Editing a nanobody against a helix-turn-helix regulator

The target is a helix-turn-helix transcriptional regulator from an unclassified Leisingera, possibly just one domain of it: MQTGDLAALSGRSVPTFNREFRRIFGASPAQWRKQRKLDQAKGLLENTREAVTGIGLAVGYDSTSHFISAFKKQFGMTPGQFRAAIAAADP

The starting binder is a nanobody of 114 residues: DVQLQESGGGLVQAGGSLRLSCAASGSISRFYFIGWWRQAPGKEREFVARIDRRGSTDLADSVKGRFTISIDSAENTLALQMNRLKPEDTAVYYCFAYRGRDYWGQGTQVTVSS

Here is the predicted structure of the unmutated complex.
Amino acid sequence: MQTGDLAALSGRSVPTFNREFRRIFGASPAQWRKQRKLDQAKGLLENTREAVTGIGLAVGYDSTSHFISAFKKQFGMTPGQFRAAIAAADP
Amino acid sequence: DVQLQESGGGLVQAGGSLRLSCAASGSISRFYFIGWWRQAPGKEREFVARIDRRGSTDLADSVKGRFTISIDSAENTLALQMNRLKPEDTAVYYCFAYRGRDYWGQGTQVTVSS
Repeated sequence: MQTGDLAALSGRSVPTFNREFRRIFGASPAQWRKQRKLDQAKGLLENTREAVTGIGLAVGYDSTSHFISAFKKQFGMTPGQFRAAIAAADP
Repeated sequence: DVQLQESGGGLVQAGGSLRLSCAASGSISRFYFIGWWRQAPGKEREFVARIDRRGSTDLADSVKGRFTISIDSAENTLALQMNRLKPEDTAVYYCFAYRGRDYWGQGTQVTVSS
């Protein structure tokens, strides 16, 4: 469901809905959805053996490079680096 | 429940240095990795530095050569040595750790005046 659909159902303009959503949740609806997709990806990286490319597609990215860039921006490391850090830390 | 507490923030002149510390209520060695993020007014939070249990470090390009991250195992603290500070380093600095979930400190303000 797109931001515009939610705004229309509420009887509000998209800018008004976004402003109120941001006040409540600390992020725009689009930013919030992106953060949730990336949180899902982090969980999959930690708890499964699925390939990075497959995880990107599963959480809704149409490009692996876009997924890797977004993941790195959100979490400060690539998906591969994240897995490597977890694996190396377990005694 | 693990708690992270930053200290060492403050006001400093450009070109100066500060050392931030982060104390953990539990053993710091339990985290897969621990590090620092920062957020300037009106900007998104950004990665600064990270260190893992093997001692491998990574720093954002904007701070390489100026900042050093380290762990003092005896004191159970994480440190960020910040040298040659610039006004663009002004931000709230957050201690961050990961072990199956995210752990965030409350943040400490660093202000670099020109």

The site consists of helical surface and adjoining loops. The target's Lys42 and Glu46 offer charges, its Met77, Phe82, Ala85, Ile86, Ala88 and Ala89 offer nonpolar surface, and its Gly76 exposes backbone. The nanobody meets these with its three binding loops, CDR1 to CDR3, and with framework residues Trp37 and Phe47. Numbering is sequential along each chain and follows no antibody scheme.

All structures here are predicted, and every verdict on binding is computed from them, not measured. Each mutant carries edits to the incumbent, the best nanobody so far, and is compared with it.

The first mutant changes tyrosine 32 to phenylalanine, arginine 50 to tyrosine and tyrosine 98 to phenylalanine. The result is a large predicted loss. The binder's Tyr32 lies against the target's Ile86 and Ala89, while Arg50 and Tyr98 hydrogen bond to the target's Gly76 backbone and Glu46, respectively. Phenylalanine cannot keep the Glu46 bond, but the mutant has no reliable pose, and blame cannot be apportioned.

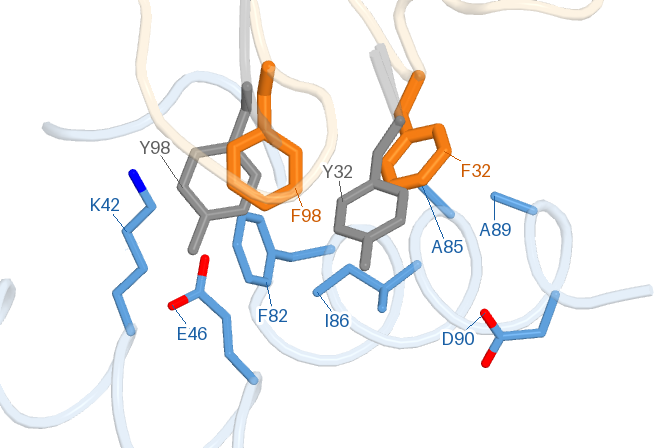
Tyrosines 98 and 32 to phenylalanine near the target's Glu46, Phe82 and Ile86, with old side chains gray, new ones orange and target residues blue. The close-ups each come from a single predicted structure, whose polar contacts are dashed; some don't hold up in repeat predictions, and the text doesn't count them.

Changing aspartate 102 to glutamate, in CDR3, is computed to be strongly unfavorable. The aspartate forms a salt bridge with the target's Lys42. Glutamate keeps the charge, yet the complex becomes uncertain, suggesting that an extra methylene misplaces the carboxylate.

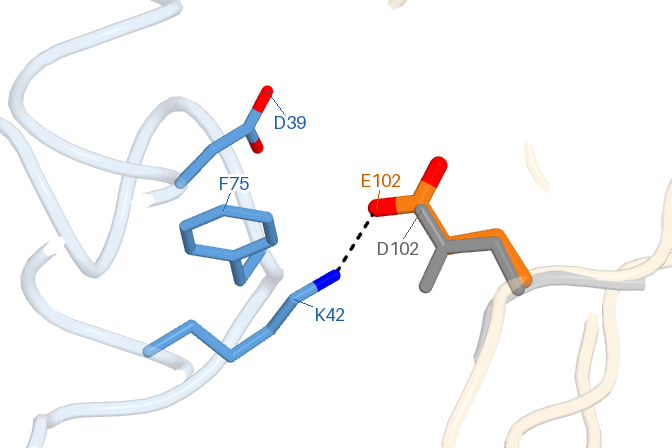
Aspartate 102 to glutamate, with the target's Asp39, Lys42 and Phe75.

Arginine 53 to leucine, arginine 54 to asparagine and tyrosine 98 to asparagine together give a large predicted loss. These CDR2 arginines rest on the target's Ala89 and Ala88, and Arg53 also bonds to the Ala89 backbone. Leucine cannot make that bond, and asparagine lacks the ring that Tyr98 lays against the target's Lys42, Glu46 and Phe82. Either could explain the unsettled pose.

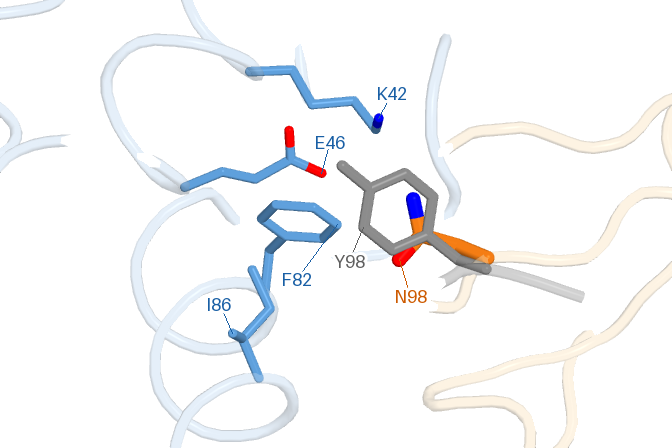
Tyrosine 98 to asparagine, with the target's Lys42, Glu46, Phe82 and Ile86.

Arginine 50 to methionine, made alone, is computed to be highly unfavorable. This CDR2 arginine packs against the target's Met77 while bonding to the Gly76 backbone. Methionine is long and flexible too, but has no hydrogen bond donor in its side chain. No dependable pose emerges, so packing alone seems insufficient.

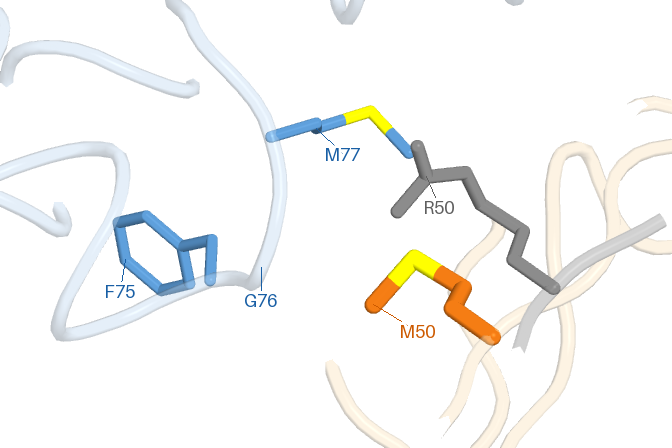
Arginine 50 to methionine, with the target's Phe75, Gly76 and Met77.

The next mutant combines tyrosine 32 to glycine, arginine 53 to isoleucine and arginine 99 to methionine, for a large predicted loss. Glycine removes the ring covering the target's Ile86 and Ala89, and isoleucine cannot bond to the Ala89 backbone. The binder's Arg99 has no steady partner to lose. With the placement uncertain, these effects cannot be separated.

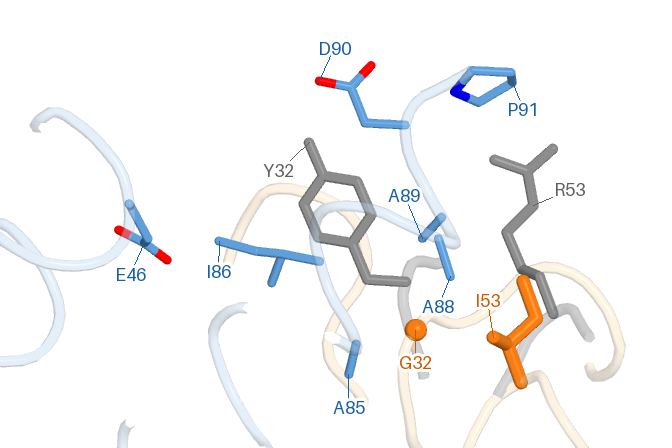
Arginine 53 to isoleucine and tyrosine 32 to glycine, with the target's Ile86, Ala89 and Asp90.

With phenylalanine 33 to tyrosine, arginine 50 to tyrosine and arginine 54 to tryptophan, the predicted loss is large. The binder's Phe33, in CDR1, sits against the target's Met77, Phe82 and Ala85. No convincing complex forms in the model. Replacing Arg50 was costly by itself and may suffice here, leaving the other edits unjudged.

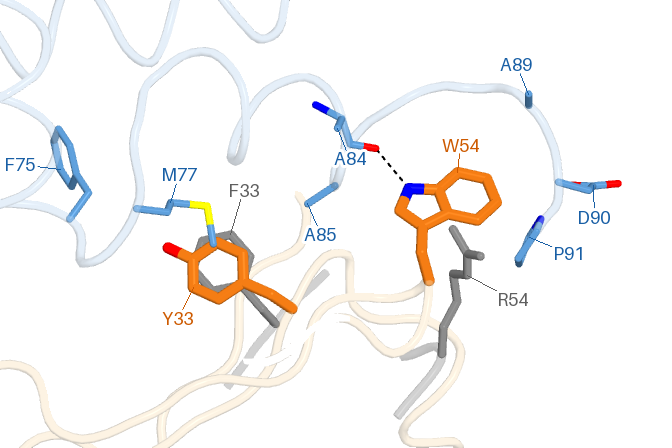
Phenylalanine 33 to tyrosine and arginine 54 to tryptophan, with the target's Met77, Ala85 and Ala89.

Tyrosine 32 to threonine, phenylalanine 33 to leucine and arginine 99 to methionine are jointly computed to be very unfavorable. Two neighboring rings give way to smaller side chains, which probably cover less of the target's Met77, Phe82 and Ile86, although the pose is too doubtful to show this.

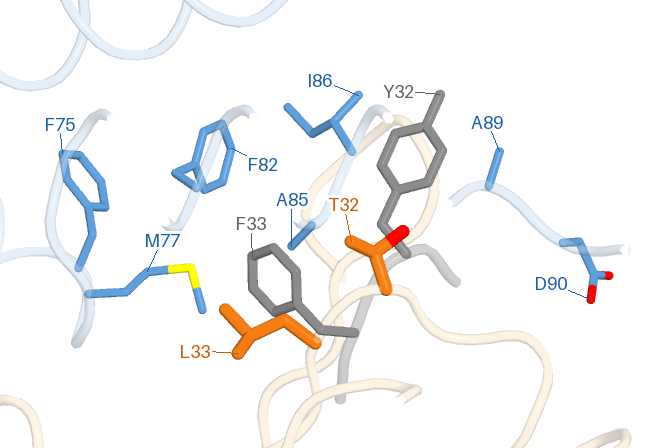
Tyrosine 32 to threonine and phenylalanine 33 to leucine, with the target's Met77, Phe82 and Ile86.

Phenylalanine 33 to glutamine, arginine 53 to serine and glycine 100 to proline bring a large predicted loss. Glutamine offers a polar amide to a nonpolar patch, and serine may be too short to reach the target's Ala89. Proline restricts CDR3 where glycine only grazed the target's Glu46. Any of these might underlie the lack of a clear pose.

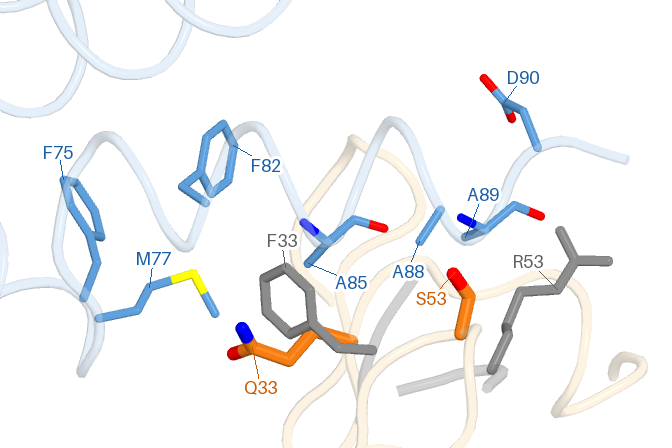
Phenylalanine 33 to glutamine and arginine 53 to serine, overlaid on the incumbent's pose, with the target's Met77, Phe82 and Ala89.

On its own, arginine 53 to proline is computed to be unfavorable, though less severely. Proline cannot donate a hydrogen bond to the target's Ala89 backbone, and it constrains CDR2. Either effect could leave the docking as uncertain as it is.

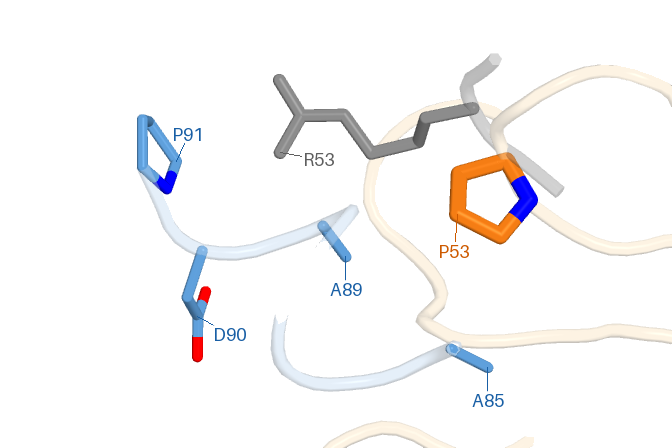
Arginine 53 to proline, with the target's Ala85, Ala89 and Asp90.

Arginine 99 to histidine yields a predicted loss. The arginine has no lasting contact with the target, yet the mutant cannot be placed reliably. The contacts do not explain this result.

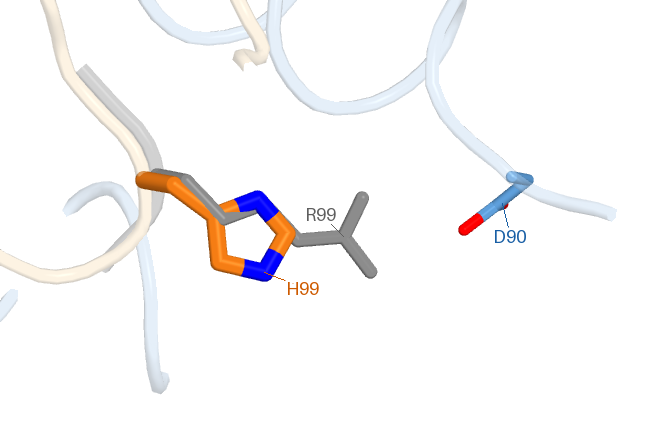
Arginine 99 to histidine, with the target's Asp90.

For arginine 50 to alanine, the computation gives a large loss. A methyl group can neither bond to the target's Gly76 nor be expected to reach Met77, and the pose is again undefined. Together with the methionine mutant, this points to a need for a long donor.

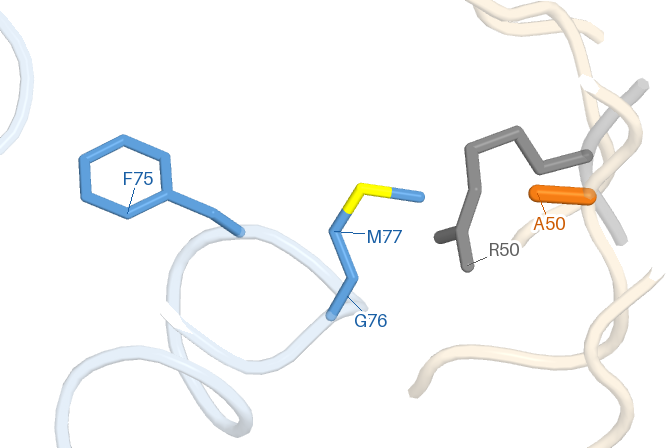
Arginine 50 to alanine, with the target's Phe75, Gly76 and Met77.

Pairing phenylalanine 31 to leucine with phenylalanine 33 to proline is computed to be strongly unfavorable, and the complex is unresolved. The binder's Phe31 has no steady target contact. Suspicion therefore falls on proline, which removes the ring from the target's Met77, Phe82 and Ala85 and may distort CDR1.

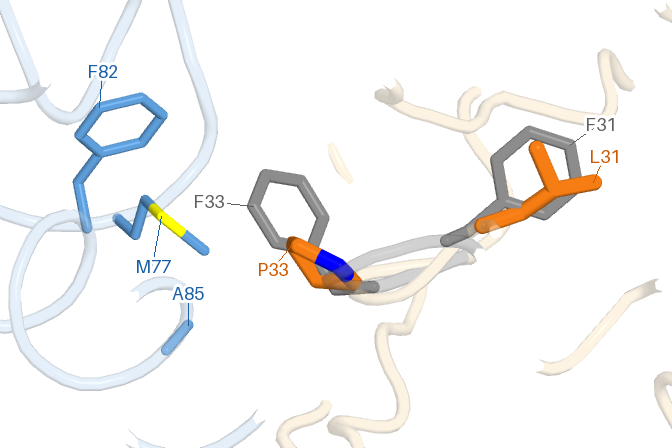
Phenylalanine 33 to proline and phenylalanine 31 to leucine, overlaid on the incumbent's pose, with the target's Met77, Phe82 and Ala85.

Glycine 100 to arginine gives a predicted gain, and this mutant becomes the incumbent. Both residues only brush the target's Glu46, so no new contact accounts for it. A positive charge near that carboxylate may help, as may a less flexible CDR3.

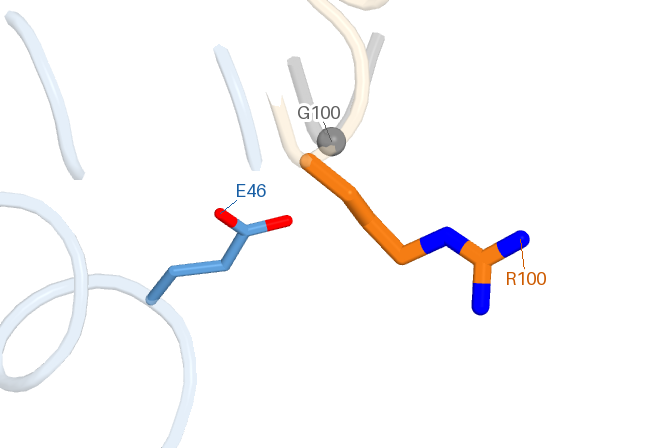
Glycine 100 to arginine, with the target's Glu46.

On this background, phenylalanine 33 to tyrosine with aspartate 52 to glutamate is computed to be favorable, and both edits are carried forward. Tyrosine stays against the target's Met77 and Phe82 but gives up Ala85. The longer glutamate, in CDR2, packs against Ala85, whereas aspartate hardly reached it or Ala88. The pair seems to share out the surface better, though neither edit can claim the credit alone.

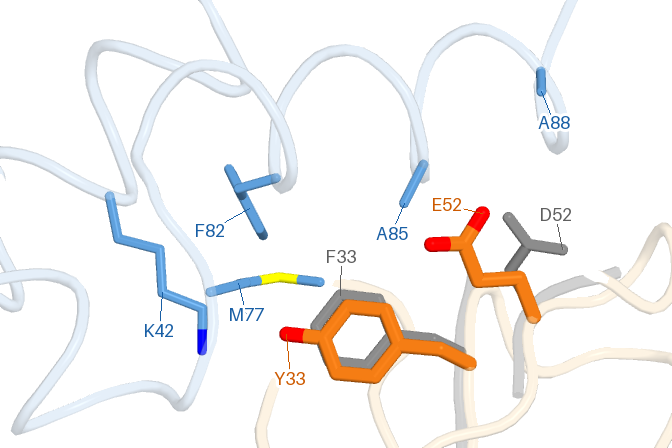
Phenylalanine 33 to tyrosine and aspartate 52 to glutamate, with the target's Met77, Phe82 and Ala85.

Serine 29 to arginine, phenylalanine 31 to leucine and arginine 53 to glutamine produce a predicted gain, and all three join the incumbent. The binder's positions 29 and 31 make no steady target contact before or after. Gln53 keeps the packing on the target's Ala89, while its hydrogen bond goes to the backbone of Asp90 instead. An amide suits exposed backbone, so glutamine is a plausible contributor, but its effect is not isolated.

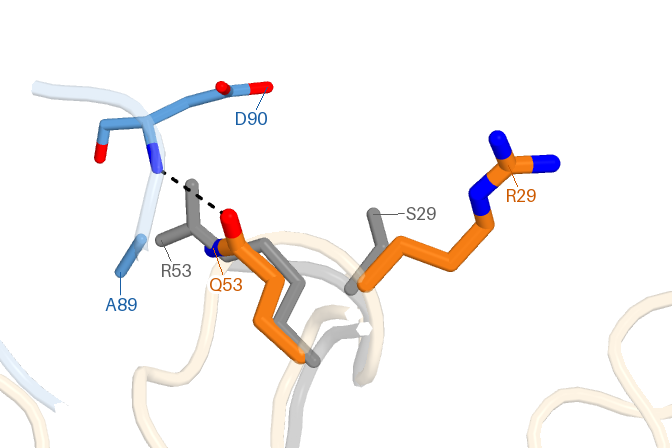
Arginine 53 to glutamine and serine 29 to arginine, with the target's Ala89 and Asp90.

Arginine 50 to histidine with arginine 100 to proline incurs a large predicted loss and leaves no trustworthy pose. Histidine can donate a hydrogen bond but may fall short of the target's Gly76. Proline also removes the arginine that earlier helped, so both edits are suspect.

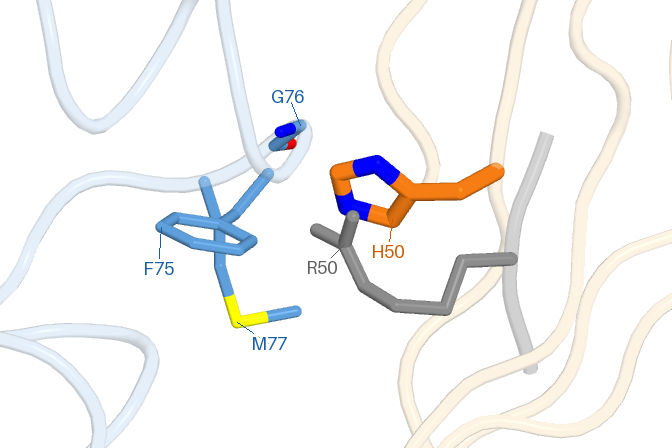
Arginine 50 to histidine, with the target's Phe75, Gly76 and Met77.

Arginine 54 to phenylalanine with tyrosine 98 to leucine is computed to be very unfavorable. Phe54 still rests on the target's Ala88. The incumbent's Tyr98 now reaches the target's Ile86 too, but leucine keeps only Lys42 and Phe82, losing Ile86 and the bond to Glu46. The pose shifts: the binder's Tyr32 picks up the target's Phe82 and Ala85, Tyr33 leaves Phe82 and bonds to the Phe75 backbone, and Glu52 leaves Ala85. These new contacts apparently cannot replace the old ones.

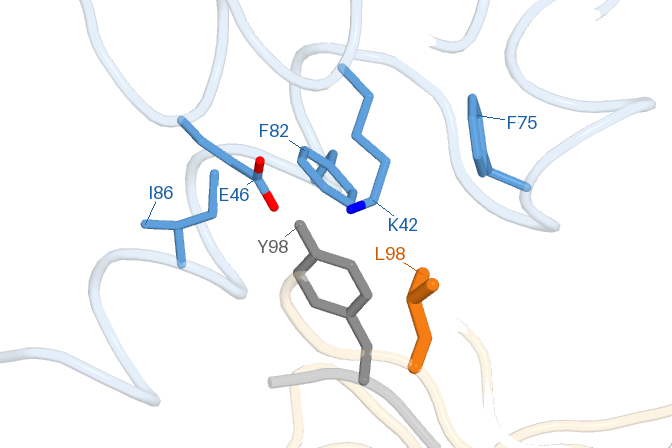
Tyrosine 98 to leucine, with the target's Lys42, Glu46, Phe82 and Ile86.

Arginine 50 to leucine, arginine 54 to phenylalanine and tyrosine 98 to glutamine amount to a large predicted loss. Leucine cannot bond to the target's Gly76, and glutamine, though polar, has no ring for the target's Phe82 and Ile86. The model finds no secure placement, so the individual costs are unknown.

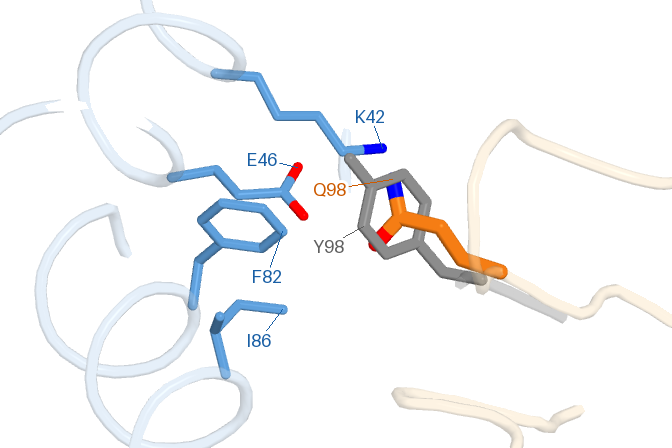
Tyrosine 98 to glutamine, overlaid on the incumbent's pose, with the target's Lys42, Glu46, Phe82 and Ile86.

The best design overall carries Arg29, Leu31, Tyr33, Glu52, Gln53 and Arg100. It is predicted to bind far better than the start, though its modelled interface is only moderately confident. Its sequence is: DVQLQESGGGLVQAGGSLRLSCAASGSIRRLYYIGWWRQAPGKEREFVARIEQRGSTDLADSVKGRFTISIDSAENTLALQMNRLKPEDTAVYYCFAYRRRDYWGQGTQVTVSS

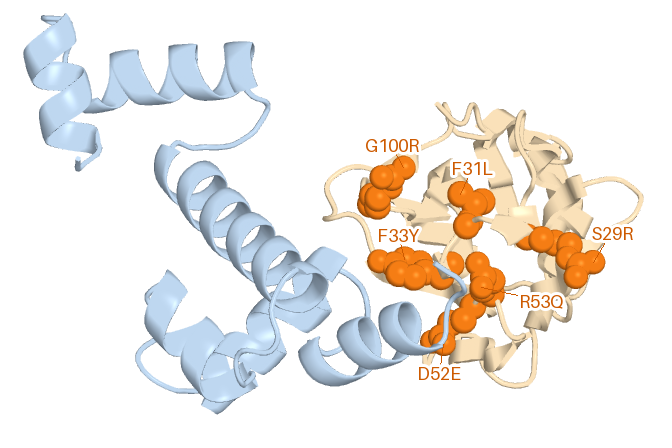
The final complex, with the target pale blue, the binder pale orange and side chains that differ from the start as orange spheres.

Against this target, the predictions favor a long donor, arginine, at binder position 50 for the target's Gly76 backbone, and a short carboxylate, aspartate, at 102 for the target's Lys42. Single edits support both. They also favor tyrosine at 98, whose ring meets the target's Phe82 and Ile86 while it bonds to Glu46, and aromatic rings at 32 and 33 over the nonpolar patch, though these positions were only edited in combinations.

Along the target's Ala85 to Asp90, the favored binder has glutamate at 52, glutamine at 53 and arginine at 54. Arginine is preferred at 99 and 100 despite little direct contact. The untested framework completes the modelled interface, with the binder's Trp37 and Phe47 around the target's Gly76 and its Glu44 in a salt bridge with the target's Lys73. The predictions argue against shortening Arg50 or removing its donor, lengthening Asp102, stripping the interface of its rings, and placing proline in the contacting loops.